Scientist: The target is 30S ribosomal protein S17 from the Patescibacteria group, possibly just one domain, and the binder is an antibody Fv.

Target: MKKLTGTVVTNQMTNAVVVAVRKVWRHPLYKKVVERTSRIKAHTDEKLTVGDVVTLVPTRPLSKQIHFKVGEVVTDTKTKT

Starting design: VH: EVKLEESGGGLVQPGGSMKLSCAASGFTFSDRSMDWVRQSPEKGLEWVAEILKKADGGATNYAESVKGRFTISRDDSRSVVYLQMNNLKPEDTGIYYCTGLNMRYWGQGTTLTVSS VL: DIVLTQSPASLAVSLGQRATISCRASESLLVVGQNLLNWFQQKAGQPPKFLIYAASRRFSGVPARFSGSGSGTDFSLIIHPVEEDDTAVYFCQQILLQPDTFGGGTKLEIK

The two are predicted to dock like this:
Amino acid sequence: MKKLTGTVVTNQMTNAVVVAVRKVWRHPLYKKVVERTSRIKAHTDEKLTVGDVVTLVPTRPLSKQIHFKVGEVVTDTKTKT
Amino acid sequence: EVKLEESGGGLVQPGGSMKLSCAASGFTFSDRSMDWVRQSPEKGLEWVAEILKKADGGATNYAESVKGRFTISRDDSRSVVYLQMNNLKPEDTGIYYCTGLNMRYWGQGTTLTVSS
Amino acid sequence: DIVLTQSPASLAVSLGQRATISCRASESLLVVGQNLLNWFQQKAGQPPKFLIYAASRRFSGVPARFSGSGSGTDFSLIIHPVEEDDTAVYFCQQILLQPDTFGGGTKLEIK
Repeated sequence: MKKLTGTVVTNQMTNAVVVAVRKVWRHPLYKKVVERTSRIKAHTDEKLTVGDVVTLVPTRPLSKQIHFKVGEVVTDTKTKT
Repeated sequence: EVKLEESGGGLVQPGGSMKLSCAASGFTFSDRSMDWVRQSPEKGLEWVAEILKKADGGATNYAESVKGRFTISRDDSRSVVYLQMNNLKPEDTGIYYCTGLNMRYWGQGTTLTVSS
Repeated sequence: DIVLTQSPASLAVSLGQRATISCRASESLLVVGQNLLNWFQQKAGQPPKFLIYAASRRFSGVPARFSGSGSGTDFSLIIHPVEEDDTAVYFCQQILLQPDTFGGGTKLEIK
């Protein structure tokens, strides 16, 4: 299971965020790499801000639209020295 | 203070096996993914493997060049990550680093030499 | 895989002057306002040391004379003013798509 890395684009939901993820897949007929940006709803117990970079992990469905959770915060927008 | 300390490198013949260890301290090991990265003059820095934290299923991922030959594992009670390397090839020669906290911290590295 | 091409392979810079190290990615690393590119410093005989993340943000303890710029596919690490302690090889890294990949490195020497 490959980890997904993306950027938080909304944080206005209770215990959930929307994360923009760039996905790459190989077209089954043409064997061509196709790159797309998807928006994925993910559960989080952490307070995240728009612009934070996070990893996403598949999880059992927590709702009809939430099949992922936030794994680790890779970077945050509030980093201090 | 975050510390990562690799061990287990050495000289091995092609086709042989070696197991590396990395002892971690200074952070909650079980809450973090861990990676192995290697470095050689010919290929530079090369990501090798990752293992996710247990809460994320402990899933493993490998660079294509080592898939099927290398196995990453972890022991959270001892705060150690391992790299089992089988069917070693000369191109596996290099310095192997353990990294954590999204590669913020690296160990000193342990050297693997695969030569006849 | 995303290829990172660094230039120059090496440079020599006088104390107090500016060093500029380039990293070019084979695809854009920008995801909704965040460039998923890091910079590392590696001194002789030592492991890489984390310097810059998100293209332009300094990691804790990194001196202000290190800065990063660029977006999309073209990025720079800027060291100004250069000090003797800055002798090292510098690497860029992308974290957008696994496998994570690194640039080939740029060696900085102080004249």

Where is the site?

Colleague: It covers several strands and both ends of the target chain. Numbering is sequential along each chain; H: and L: mark the antibody's heavy and light chains, and unprefixed residues are the target's. All structures and binding effects are model predictions, with no assay behind them.

Scientist: What does H:E50Q with L:L36V do?

Colleague: This mutant is inferior by the score, so the parent sequence stays. H:Glu50 forms a salt bridge with Lys3, and L:Leu36 rests against Val53. Removing the charge or shortening the leucine could hurt, but the mutant cannot be placed reliably.

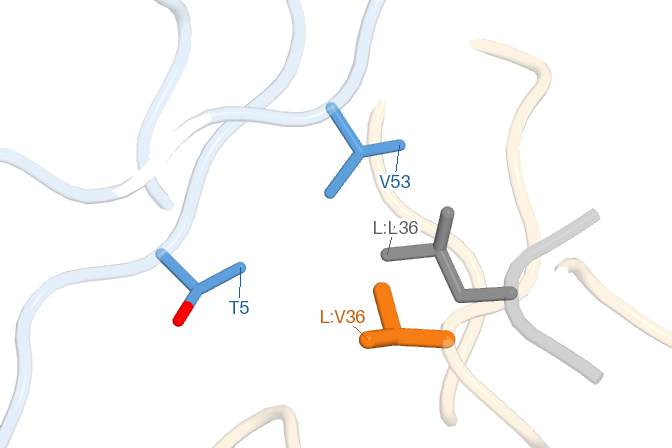
L:L36V near Thr5 and Val53, with the old side chain gray, the new one orange and target residues blue. The close-ups each come from a single predicted structure, whose polar contacts are dashed; the text counts only contacts that most of the models share.

Scientist: And H:R104K, in CDR-H3?

Colleague: It is predicted to be helpful and joins the parent sequence. Lysine keeps arginine's charge and its hydrogen bond to the Val74 backbone. Contacts with Lys2, Lys3 and Val73 are lost elsewhere, so the gain is unexplained.

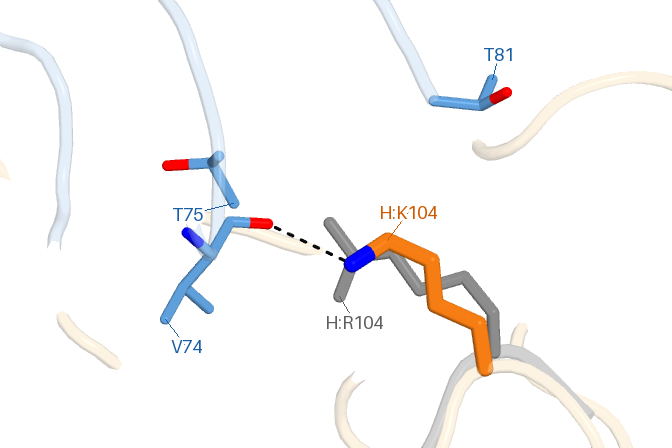
H:R104K beside Val74, Thr75 and Thr81.

Scientist: How about H:N102D with L:L30S?

Colleague: Predicted affinity is lower, and both are dropped. H:Asn102 lies against Val74, whereas aspartate sits near Glu72, suggesting repulsion. L:Ser30 keeps leucine's backbone hydrogen bond to Arg22, though it may share the blame.

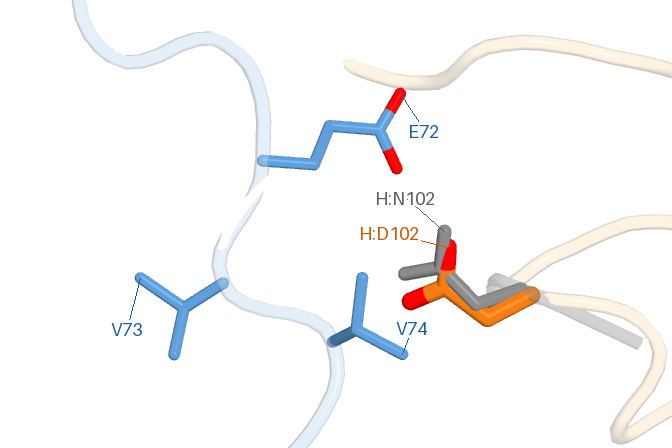
H:N102D with Glu72, Val73 and Val74.

Scientist: What about L:Q98E, in CDR-L3?

Colleague: That mutant is less likely to bind, by the model, and is set aside. Glutamine hydrogen-bonds to the Lys3 backbone, while glutamate only grazes Lys2 and Lys3. The lost bond probably matters more than nearby opposite charges.

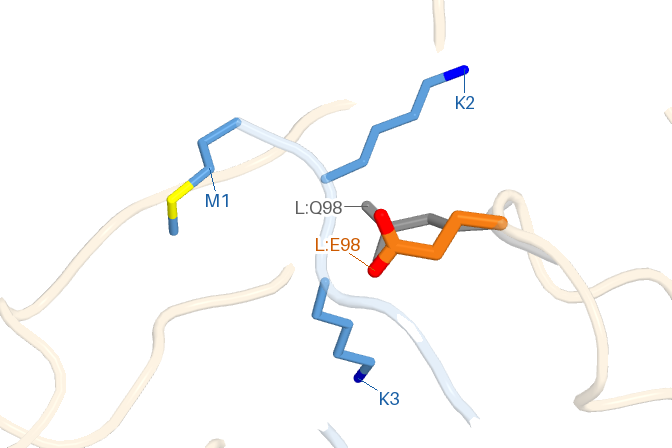
L:Q98E near Met1, Lys2 and Lys3.

Scientist: Suppose we combine L:L97Y and L:Q98Y?

Colleague: The pair is far inferior by the score and is discarded. The parent residues touch Val24 and the Lys3 backbone, respectively. Adjacent aromatic rings may crowd this edge, but no dependable pose emerges.

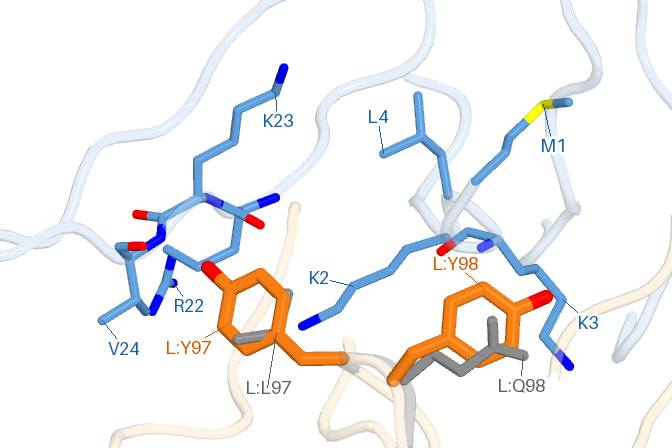
L:L97Y and L:Q98Y laid onto the earlier design's pose, near Lys3, Arg22 and Val24.

Scientist: And H:K53N with L:S28R?

Colleague: Predicted affinity is much lower, so neither stays. H:Lys53 hydrogen-bonds to the Gly71 backbone, and the L:Ser28 backbone to Arg22. Asparagine may fall short, or arginine may suit its neighborhood poorly; the mutant's placement is too uncertain to tell.

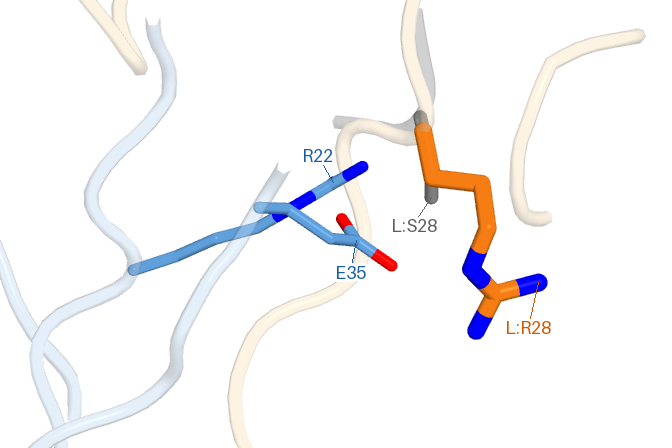
L:S28R near Arg22 and Glu35.

Scientist: What comes of L:E27S with L:Q34R, both in CDR-L1?

Colleague: This mutant is far superior by the score and becomes the parent sequence. Serine removes a negative charge near Glu35, plausibly easing repulsion. Arginine keeps glutamine's Thr7 contact and Gly51 backbone hydrogen bond, but leaves Val53. Elsewhere, H:Phe27 reaches Thr79, H:Lys104 reaches Thr77 and L:Val32 reaches Ala20. The credit cannot be divided between the swaps.

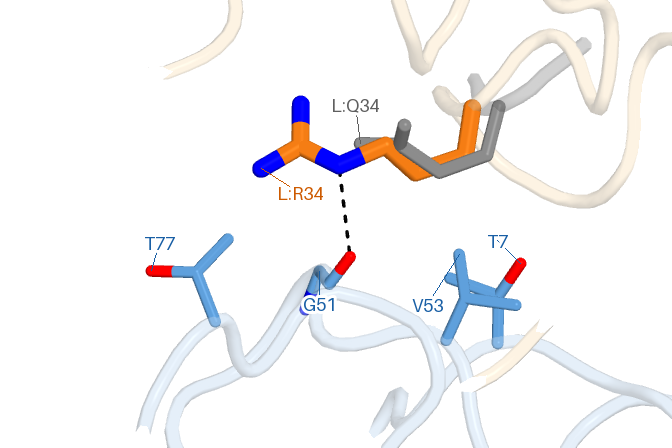
L:Q34R with Thr7, Gly51, Val53 and Thr77.

Scientist: How does H:D56F with L:S28T fare?

Colleague: It is much less likely to bind, by the model, and is dropped. H:Asp56 touches Val57 and forms a salt bridge with Lys69, which phenylalanine cannot do. Threonine adds a branch where the backbone meets Arg22. Without a trustworthy pose, either remains suspect.

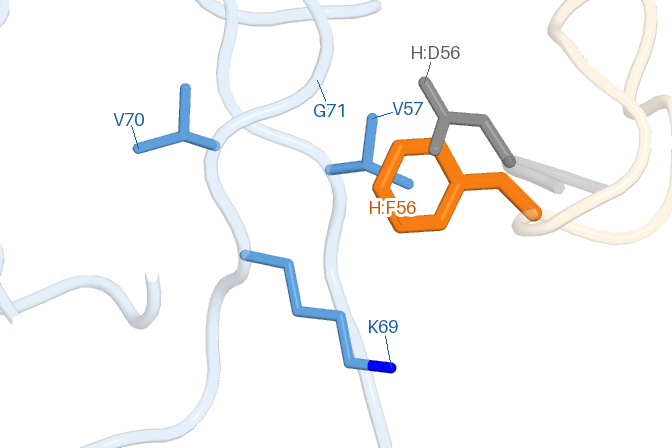
H:D56F near Val57, Lys69 and Gly71.

Scientist: And L:L96S with L:L97Y?

Colleague: Together they are predicted to be very harmful, so the parent sequence stands. Both leucines lie against Arg22, and L:Leu97 also meets Val24. Serine offers less nonpolar surface and tyrosine needs more room, but the model settles on no clear arrangement.

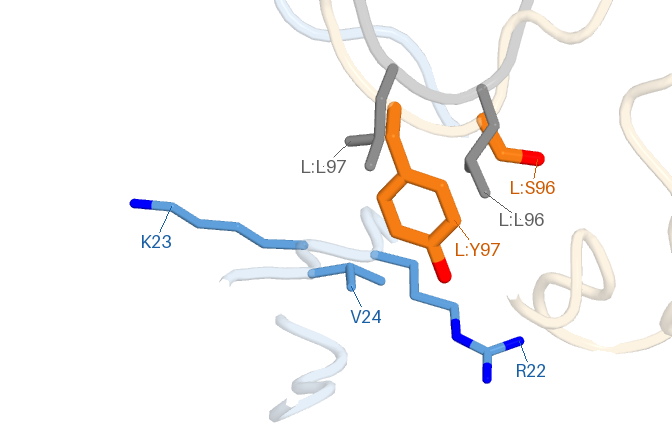
L:L96S and L:L97Y beside Arg22, Lys23 and Val24.

Scientist: What about L:S28L with L:I95V?

Colleague: Predicted affinity is far lower, and neither is kept. L:Ser28 bonds to Arg22 through its backbone, and L:Ile95 only brushes Thr5, Val53 and Val74. Either might support loop shape, but the mutant's pose is unreliable.

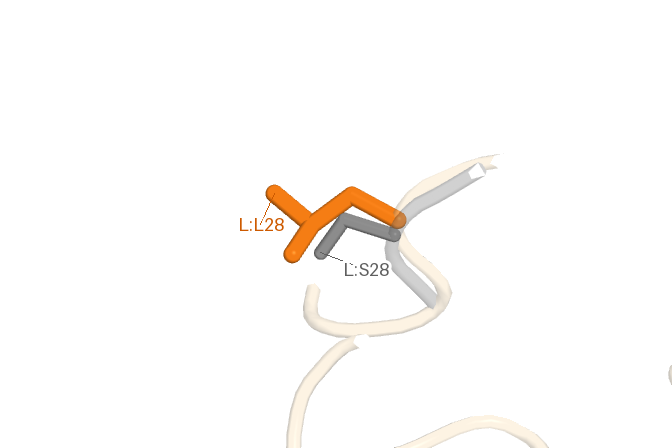
L:S28L, with no target residue close enough to draw.

Scientist: And H:S33T with H:E50L?

Colleague: By the score it is far inferior, and the parent sequence stays. Threonine preserves serine's hydrogen bonding with Glu72. Leucine touches Lys3 but forfeits the salt bridge, a plausible cost. Contacts with Ala20, Thr77 and Thr79 also disappear.

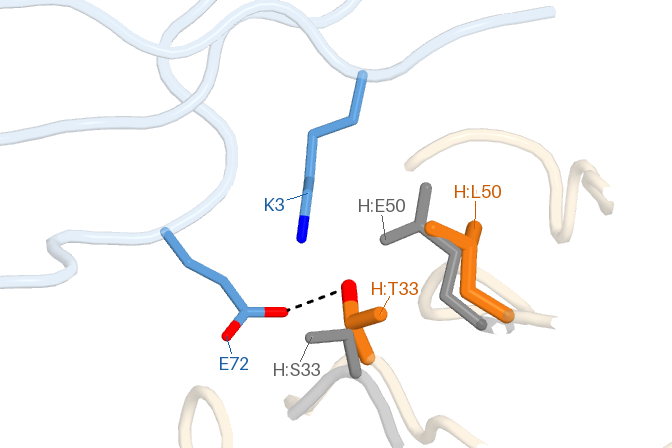
H:S33T and H:E50L with Glu72 and Lys3.

Scientist: What happens with H:K53M and L:V31Q?

Colleague: The mutant is much less likely to bind, by the model, and is discarded. Glutamine keeps valine's Thr7 and Ala20 contacts and adds hydrogen bonds to both. Methionine, however, loses lysine's bond to Gly71, and the Thr77 and Thr79 contacts go. Extra hydrogen bonds evidently guarantee nothing.

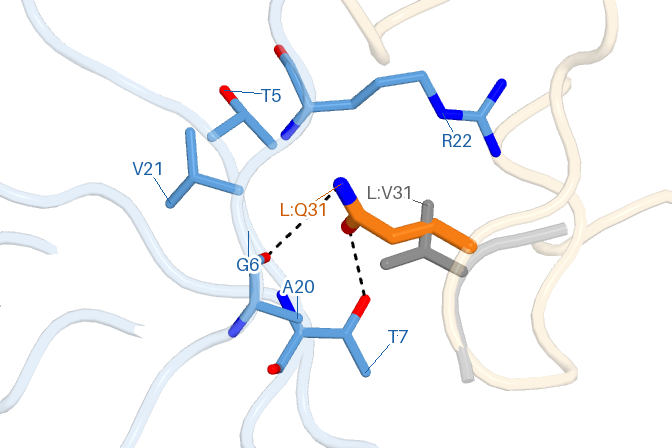
L:V31Q near Gly6, Thr7 and Ala20.

Scientist: How about H:L101E alone?

Colleague: It is predicted to be harmful and is left out. Leucine skims Lys78 and Thr79; glutamate holds no lasting contact. H:Asn102 gains a hydrogen bond to Glu72, but H:Arg32 loses its salt bridge there, and the Thr77 and Thr79 contacts vanish. The charge may unsettle CDR-H3.

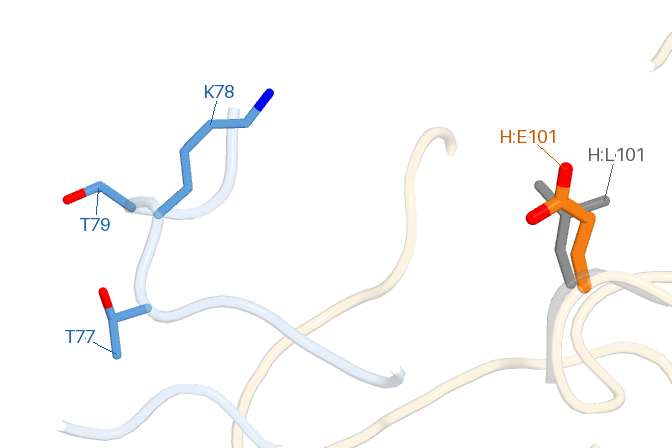
H:L101E near Thr77, Lys78 and Thr79.

Scientist: And L:V32A with L:L97Q?

Colleague: Predicted affinity is higher, so both enter the parent sequence. Alanine trades Val9 and Ala20 for Thr7. Glutamine leaves Arg22 but still touches Val24 and adds a hydrogen bond to its backbone. L:Ser27 gains Val24 and L:Val31 gains Arg22, while L:Leu30 loses its bond to Arg22, and L:Gln98 and L:Asp100 release Lys3. The loops may fit better, though neither swap is isolated.

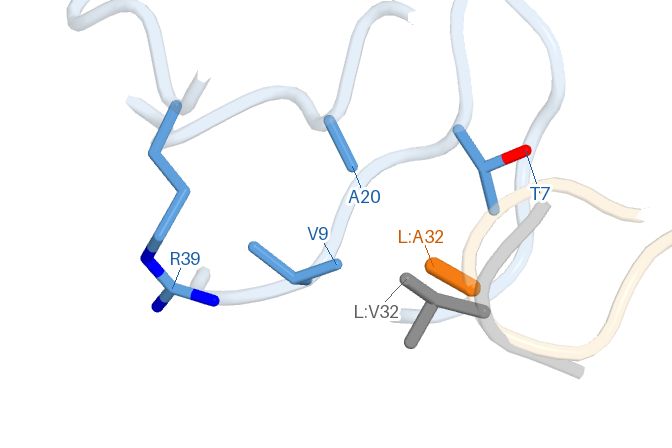
L:V32A with Thr7, Val9 and Ala20.

Scientist: What does L:V31Y do?

Colleague: The swap is predicted to be very harmful and is dropped. Valine nestles against Ala20 and Arg22 while its backbone bonds to Thr7. Tyrosine may be too bulky, although the mutant cannot be positioned with confidence.

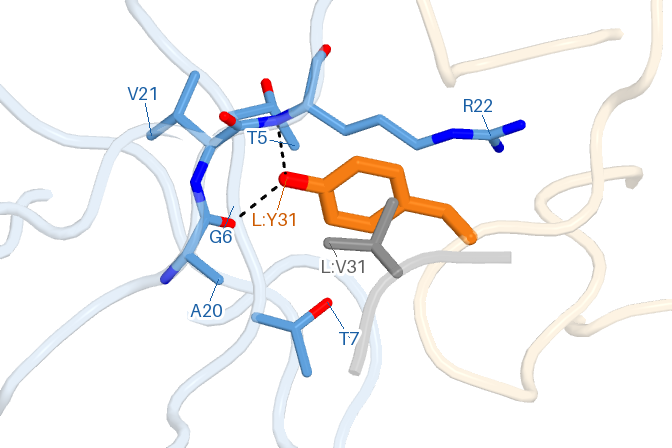
L:V31Y near Thr7, Ala20 and Arg22.

Scientist: Which design is best overall?

Colleague: The one carrying H:R104K, L:E27S, L:V32A, L:Q34R and L:L97Q. It is far superior to the start by the score, with a confidently predicted interface.

Final design: VH: EVKLEESGGGLVQPGGSMKLSCAASGFTFSDRSMDWVRQSPEKGLEWVAEILKKADGGATNYAESVKGRFTISRDDSRSVVYLQMNNLKPEDTGIYYCTGLNMKYWGQGTTLTVSS VL: DIVLTQSPASLAVSLGQRATISCRASSSLLVAGRNLLNWFQQKAGQPPKFLIYAASRRFSGVPARFSGSGSGTDFSLIIHPVEEDDTAVYFCQQILQQPDTFGGGTKLEIK

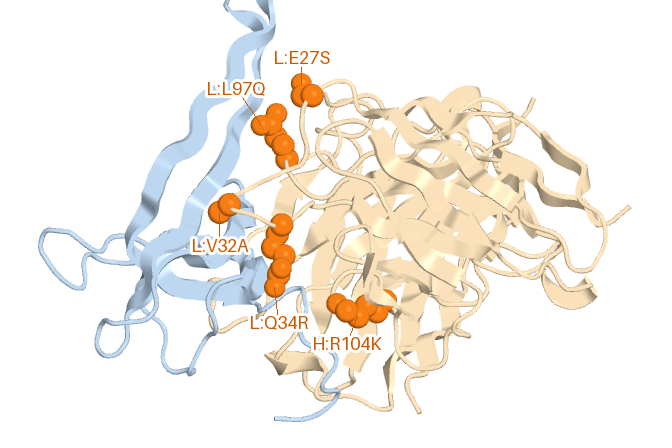
The final complex, with the target pale blue, the binder pale orange and side chains differing from the start as orange spheres.

Scientist: So what does this target want?

Colleague: The predictions favor complementary charges: H:Glu50 for Lys3, H:Asp56 for Lys69 and H:Arg32 for Glu72. They favor hydrogen-bond donors facing the target backbone: H:Lys53 at Gly71, H:Lys104 at Val74, L:Arg34 at Gly51 and L:Gln97 at Val24. Small or aliphatic residues suit the strand surface around Thr7, Ala20, Arg22 and Val53, notably L:Ser28, L:Val31, L:Ala32, L:Leu36 and L:Leu96.

They disfavor tyrosine at L:31 and glutamate at L:98 or H:101. With less certainty, because those swaps come in pairs, they also disfavor acids near Glu35 or Glu72, tyrosine at L:97 and anything larger than serine at L:28.